# Designing a nanobody against rubrerythrin

The target was a bacterial rubrerythrin.

Target sequence: MVIKYLNADELFKVAMNIEKQGIDFYQNAIDKSTDKKITEFLKFLVKEEERHYETFKKMDAEMQDIRFRPEGFDEEISQYLRSLVNSGVFENILPRSEWQNITIRDAVNIGIQVEKTSILFYSGILDITEEQSARPALEKIIQEEKHHLVTLSNFWKELK

Starting nanobody, numbered sequentially: EVQLQASGGGLVQAGGSLRLSCAASRSIDDLFRMGWYRQAPGKQRELVASIFSSGNTNYPDSVKGRFAISRDNAENTVYLQMNSLKPEDTAVYYCNTEDPSLGSFWGQGTQVTVSS

This is the structural model for those sequences.
């Protein structure tokens, strides 16, 4: 997914796409894993990302209904957010055609990279969000992504 | 393109149950996400249940524990089991599939009316 232009009304659609890529990527990794503990965590990640997808979908619908208007969105912020997506999401780190060709250790490493991107991207949305009803949901998602990063990092240290 | 046919609505007394069906024109194995929404007069359409290709489900708090979504891949059908119905559940219910690659497809609504 390579974005040349990014408007404010596309922010939650991009978030939904990031979450969908993660669901697909982690499902592939589950099929490869022989470690029960890693497999159970990957299943947990899929469920978490499915919930995130639903949350962003609701936020996107609310934006289309003119209830949500981010302020402070300009070309500098747009360039920053595009740079995160264009380099740091699953499909831009590794093409989908190669997902079955990597080890579980490589999959965990890619997961770490995308969790970092997600935290930065979603924090970027939060920074320009004045809508009080949307902020707690964004903050919760960001905290959940941070916990995912810690757990993936611990697995990375254990894998060879 | 996916065609969706929703059915099973009707009139039921409070505390009763109904089961809605959504038949798809193609295999539902390939569909990323299917959902049930409802819309009462003068209100916005809201999600009441979704099911992903993984089999995982999601519900808003207003129906959690009372509604259950399920799928039957052999019949290409998704169900919504609605229990402990309340007058507030009265609405037109729609089934939907949404996939960023294929687009969003909606069935025609089926009326559910819950009398006190």
């Amino acid at each position: 997914m390579v974005i040349k232009y990014l408007n404010a009304d596309e922010l939650f659609k991009v978030a939904m796409n990031i979450e969908k890529q993660g669901i697909d990527f982690y499902q592939n990794a589950i099929d490869k894993s022989t470690d029960k503990k890693i497999t159970e965590f990957l299943k947990f990640l899929v469920k978490e990302e499915e919930r995130h997808y639903e949350t962003f979908k609701k936020m996107d619908a609310e934006m289309q209904d003119i209830r949500f208007r981010p302020e402070g969105f300009d070309e500098e912020i747009s360039q920053y957010l595009r740079s995160l997506v264009n380099s740091g999401v699953f499909e831009n780190i590794l093409p989908r055609s190669e997902w079955q060709n990597i080890t579980i250790r490589d999959a965990v490493n890619i997961g770490i990279q995308v969790e970092k991107t997600s935290i930065l991207f979603y924090s970027g949305i939060l920074d320009i969000t004045e809508e009080q009803s949307a902020r707690p949901a964004l903050e919760k998602i960001i905290q959940e992504e941070k916990h995912h990063l810690v757990t993936l990092s611990n697995f990375w240290k254990e894998l060879k | 393109e996916v065609q969706l046919q929703a059915s099973g609505g009707g009139l039921v007394q409070a505390g009763g149950s109904l089961r809605l069906s959504c038949a798809a024109s193609r295999s539902i194995d390939d569909l990323f996400r299917m959902g049930w929404y409802r819309q009462a007069p003068g209100k916005q359409r809201e999600l009441v249940a979704s099911i992903f290709s993984s089999g995982n489900t999601n519900y808003p708090d207003s129906v959690k524990g009372r509604f259950a979504i399920s799928r039957d891949n052999a019949e290409n059908t998704v169900y919504l089991q609605m229990n402990s119905l309340k007058p507030e559940d009265t609405a037109v219910y729609y089934c939907n599939t949404e996939d960023p690659s294929l687009g969003s497809f909606w069935g025609q609504g089926t009326q559910v009316t819950v009398s006190s």

All structures and binding outcomes here came from computation rather than experiment.

## Round 1: F32D

F32D presumably made the nanobody a weaker binder than its parent, the starting design. Phe32 in CDR1 had packed against target Lys20, Ile23 and Tyr53, and the aspartate variant could not be placed with confidence. A short carboxylate was probably a poor cover for that largely nonpolar patch.

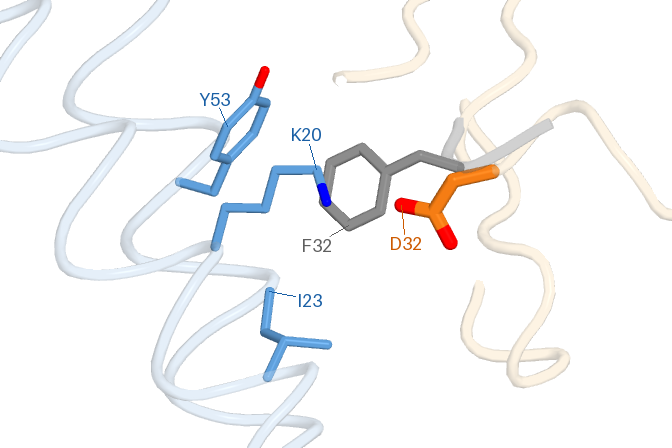
F32D overlaid on the parent's pose near Lys20, Ile23 and Tyr53, with the old side chain gray, the new one orange and target residues blue. In every panel, a dashed line is a polar contact in that particular model; only those that persist from model to model count as bonds in the text.

## Round 2: S50R

With S50R, predicted binding fell sharply. Ser50 in CDR2 had hydrogen-bonded to target Glu54, and arginine left no reliable pose. Although its charge suited glutamate, it may have been too long for the space.

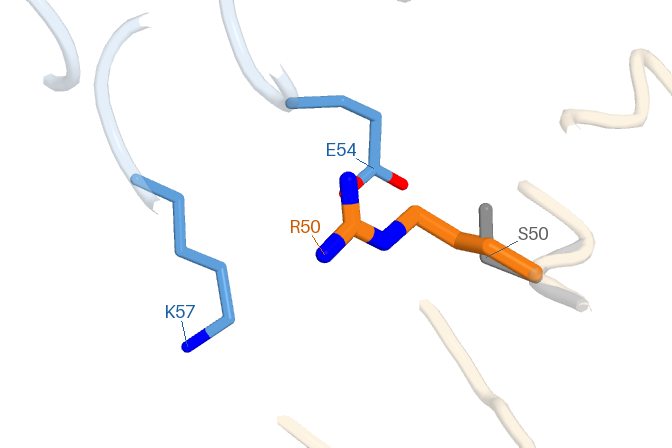
S50R overlaid on the parent's pose near target Glu54 and Lys57.

## Round 3: D29S

Against the parent, D29S won on predicted affinity by a wide margin and became the new parent. Neither residue at this CDR1 position touched the target consistently, and binder Asn58 even lost its packing on target Glu54. The contacts did not explain the gain, though a change in loop shape or overall charge might have.

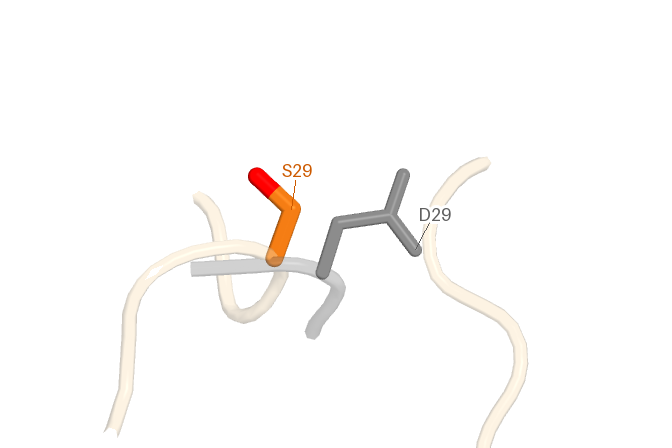
D29S, with no target residue close enough to draw.

## Round 4: R33G

The modelled interface with R33G was far worse than the parent's. Arg33 in CDR1 had packed on target Tyr53, Glu54 and Lys57, forming a salt bridge with Glu54 while sitting near the like-charged Lys57. Glycine kept none of this, and binder Phe52 lost contact with Tyr53. New hydrogen bonds from binder Tyr37 and Asn96 to Lys57 apparently could not make up for the missing side chain.

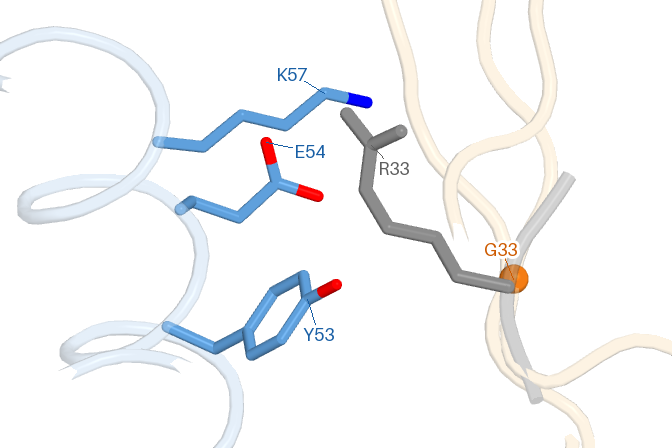
R33G near target Tyr53, Glu54 and Lys57.

## Round 5: R33T

R33T was also predicted to make a much poorer binder. Threonine only grazed target Tyr53 and Glu54, and the neighboring contacts changed as they had with glycine. It was probably too short to do arginine's work.

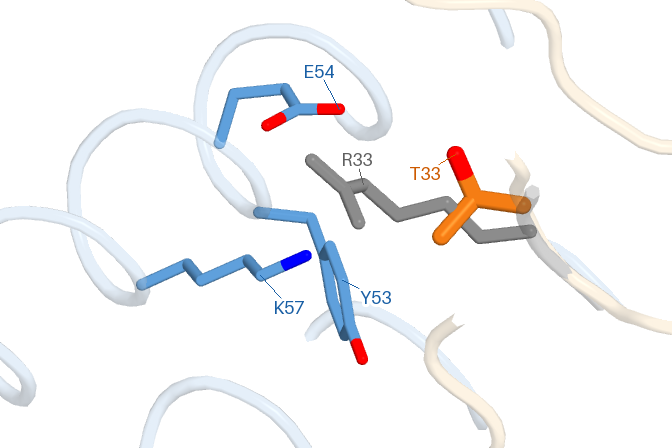
R33T near target Tyr53, Glu54 and Lys57.

## Round 6: S104H

In the presence of S104H, modelled binding appeared diminished. Serine and histidine at this CDR3 position both merely brushed target Lys57, while binder Asn58 regained its packing on target Glu54. Nothing there accounted for the decline.

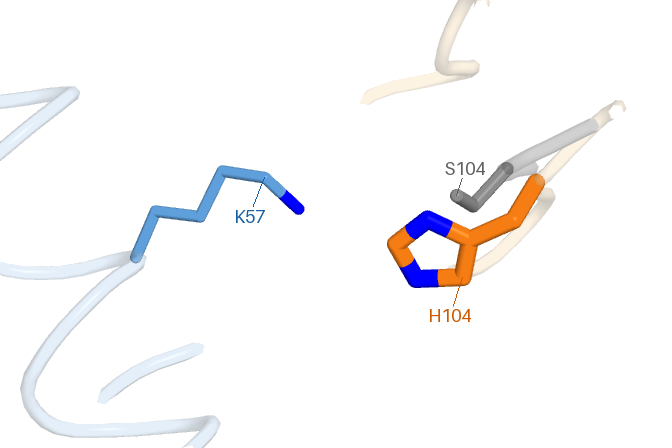
S104H near target Lys57.

## Round 7: F32Y

The F32Y variant lost heavily to the parent on predicted affinity. Tyrosine packed on target Lys20, Ile23 and Tyr53 just as phenylalanine had, but the nanobody shifted on the target. That suggested the extra hydroxyl did not fit the original arrangement.

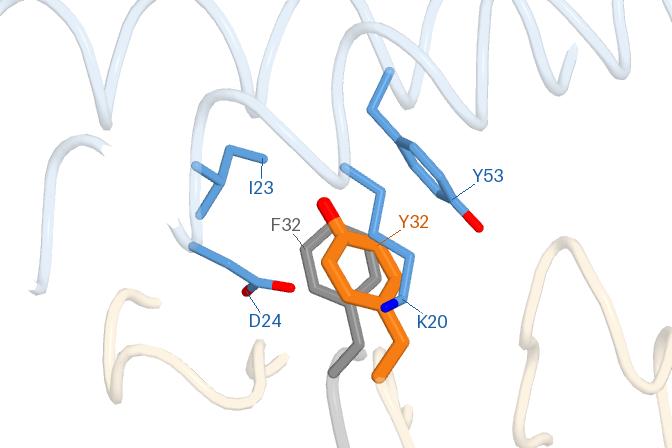
F32Y near target Lys20, Ile23, Asp24 and Tyr53.

## Round 8: F52L

For F52L, the computed interface came out much worse than the parent's. Phe52 in CDR2 had lain against target Glu50, Tyr53 and Glu54, and leucine gave no dependable pose. A flat ring probably covered this stretch of helix better than a branched chain.

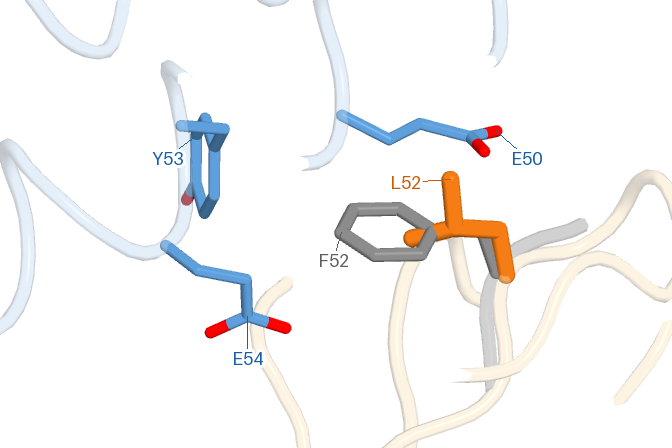
F52L overlaid on the parent's pose near target Glu50, Tyr53 and Glu54.

## Round 9: N96H

N96H presumably left the nanobody far inferior to the parent as a binder. Asparagine and histidine at this CDR3 position each made only glancing contact with target Lys57, and binder Asn58 again picked up packing on target Glu54. The contacts offered no reason for so large a drop.

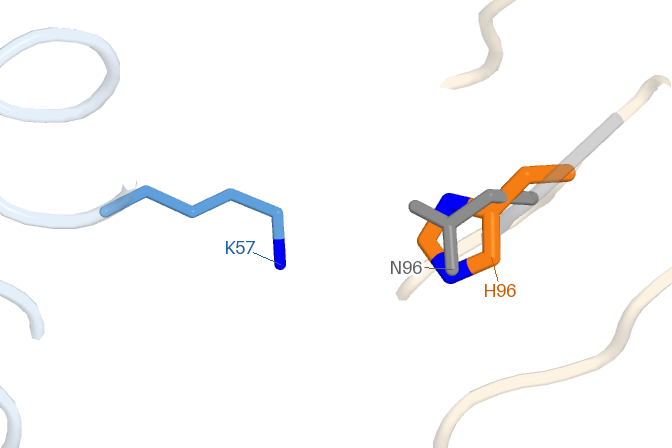
N96H near target Lys57.

## Round 10: S54R

With S54R, predicted binding weakened. Ser54 in CDR2 had hydrogen-bonded to target Glu50, whereas arginine reached elsewhere, packing on target Gln27 and forming a salt bridge with target Asp31. Those contacts seemed a poor trade for the short hydrogen bond.

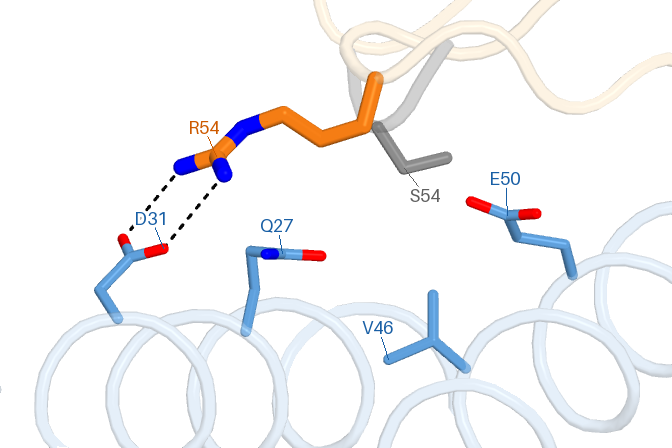
S54R near target Gln27, Asp31, Val46 and Glu50.

## Round 11: R33Y

R33Y beat the parent on predicted affinity and was carried forward alongside D29S. Tyrosine gave up arginine's salt bridge and its packing on target Tyr53, but hydrogen-bonded to target Glu54 and still packed on Glu54 and Lys57. Binder Asn58 and Asn96 gained hydrogen bonds to Glu54 and Lys57, respectively. The likely advantage was a large side chain that satisfied the glutamate without putting positive charge beside the lysine.

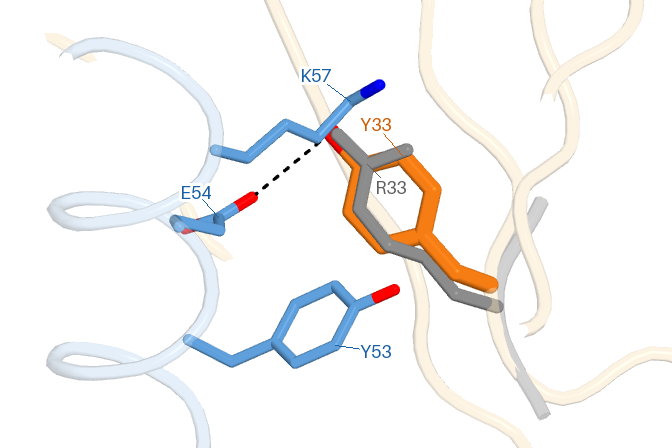
R33Y near target Tyr53, Glu54 and Lys57.

## Round 12: F52M

The predicted interface with F52M fell far short of the new parent's. In place of phenylalanine's packing on target Glu50, Tyr53 and Glu54, methionine yielded no trustworthy pose. As with leucine, being hydrophobic did not seem to be enough.

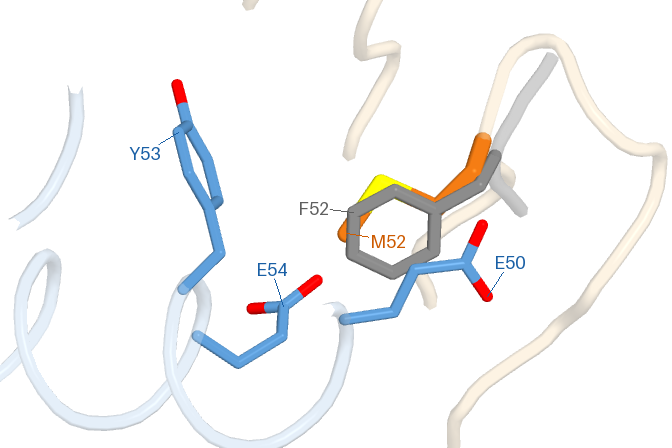
F52M near target Glu50, Tyr53 and Glu54.

## Round 13: F52L

Retried with Tyr33 present, F52L was again expected to make a much weaker binder. This time leucine settled on target Glu50 and Glu54 but missed Tyr53, which binder Tyr33 now touched. Binder Asn56 lost its packing on Glu50, Asn58 its hydrogen bond to Glu54, and Pro100 its contact with target Asn17. The phenyl ring may therefore have helped seat its neighbors too.

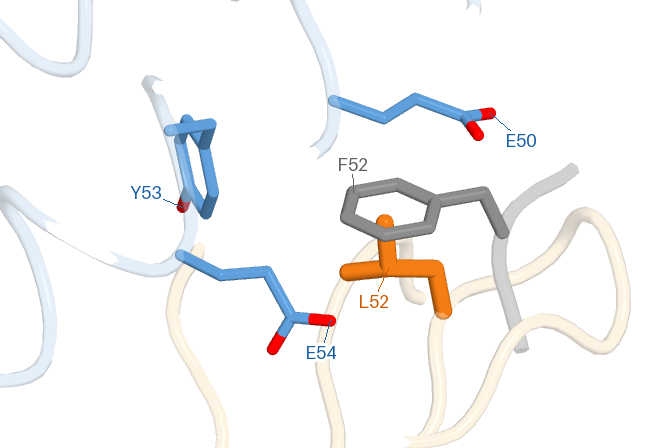
F52L near target Glu50, Tyr53 and Glu54.

## Round 14: E98Y

In the presence of E98Y, computed binding dropped steeply. Glu98 in CDR3 had packed on target Met16 and Lys57 and formed a salt bridge with that lysine. The tyrosine variant found no convincing pose, plausibly because the charge pairing was gone.

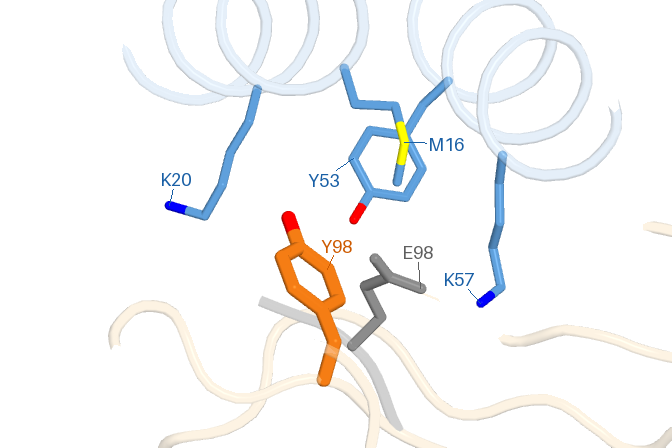
E98Y overlaid on the parent's pose near target Met16, Lys20, Tyr53 and Lys57.

## Round 15: S54D

Against the parent, S54D lost badly on predicted affinity, and its placement was uncertain. Aspartate replaced the hydroxyl that bonded to target Glu50 with a carboxylate likely to repel it. With arginine also disfavored, this position appeared to prefer a small, neutral donor.

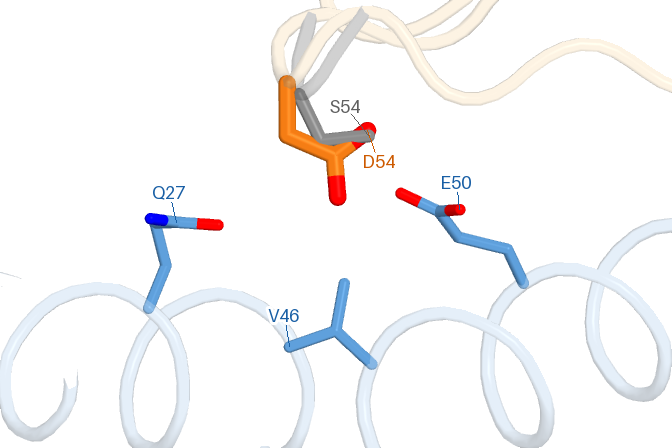
S54D overlaid on the parent's pose near target Gln27, Val46 and Glu50.

## Round 16: Y33M

The modelled interface with Y33M was far poorer than the parent's. Methionine packed on target Tyr53 and Glu54 but lacked tyrosine's hydrogen bond to Glu54 and its packing on Lys57. Binder Tyr37 gained a hydrogen bond to Lys57 and Glu98 a contact with Tyr53, while Pro100 lost target Asn17. Bulk without a polar tip seemed insufficient here.

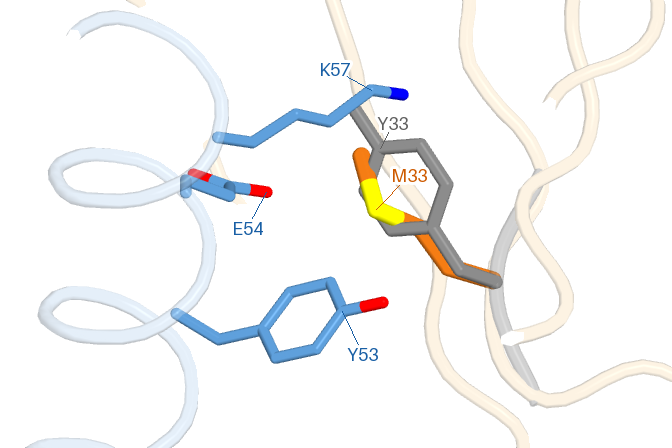
Y33M near target Tyr53, Glu54 and Lys57.

## Round 17: Y33D

Y33D was predicted to make the nanobody a far worse binder. Aspartate packed on target Tyr53 and formed a salt bridge with Lys57, to which binder Tyr37 also hydrogen-bonded. But it put negative charge beside target Glu54, which lost its hydrogen bonds from both Tyr33 and binder Asn58. Pairing with the lysine apparently did not repay neglecting the glutamate.

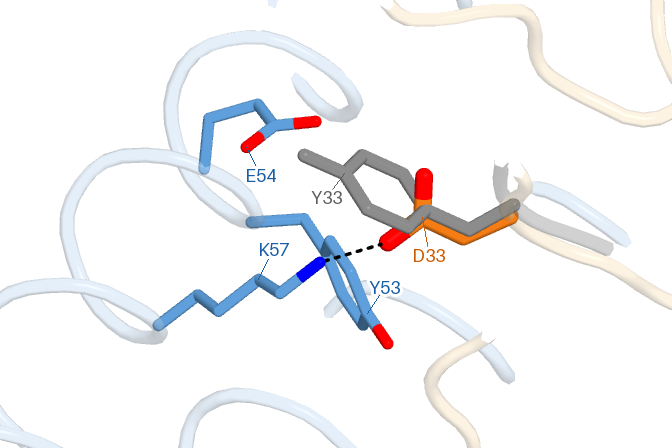
Y33D near target Tyr53, Glu54 and Lys57.

## Round 18: E98I

With E98I, predicted binding was greatly reduced, and no pose was reliable. Isoleucine might have suited target Met16, but it could not replace glutamate's salt bridge to target Lys57. Both uncharged replacements thus pointed to the value of that pairing.

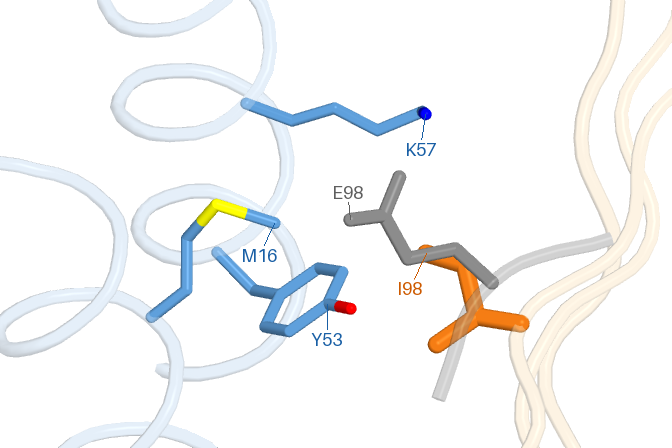
E98I overlaid on the parent's pose near target Met16, Tyr53 and Lys57.

## What the target wants from a binder

The best design carried D29S and R33Y. It had a confidently modelled interface and was predicted to bind far better than the start.

Final sequence: EVQLQASGGGLVQAGGSLRLSCAASRSISDLFYMGWYRQAPGKQRELVASIFSSGNTNYPDSVKGRFAISRDNAENTVYLQMNSLKPEDTAVYYCNTEDPSLGSFWGQGTQVTVSS

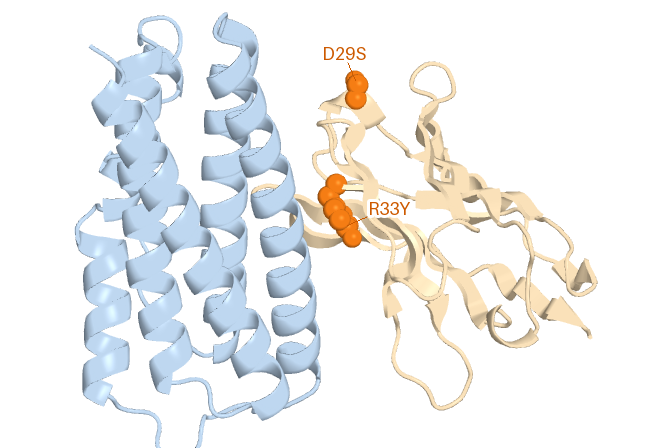
The final complex, with the target pale blue, the binder pale orange and the D29S and R33Y side chains as orange spheres.

The predictions favored aromatic rings against this helical face, supported by polar partners for its charged residues. Binder Phe32 covered target Lys20, Ile23 and Tyr53, while Phe52 covered Glu50, Tyr53 and Glu54, and every replacement tried for either fared worse. Position 33 did best with a large side chain able to donate a hydrogen bond to target Glu54, with neutral tyrosine ahead of arginine.

Small, neutral donors served the target's glutamates: binder Ser54 and Asn56 at Glu50, and Ser50 and Asn58 at Glu54. Target Lys57 was held by a salt bridge from binder Glu98, a hydrogen bond from Asn96 and packing from Tyr33 and Tyr37. Binder Asp99 and Pro100 rested on target Lys20, with Pro100 also reaching Asn17, though neither was varied. Away from the contacts, serine was strongly preferred to aspartate at binder position 29.

The predictions argued against shrinking binder position 33, adding a hydroxyl to Phe32, placing carboxylates beside the target's glutamates, removing the charge of Glu98, or putting histidine at 96 or 104. They also disfavored arginine in place of the CDR2 serines at 50 and 54, however inviting the nearby acids looked.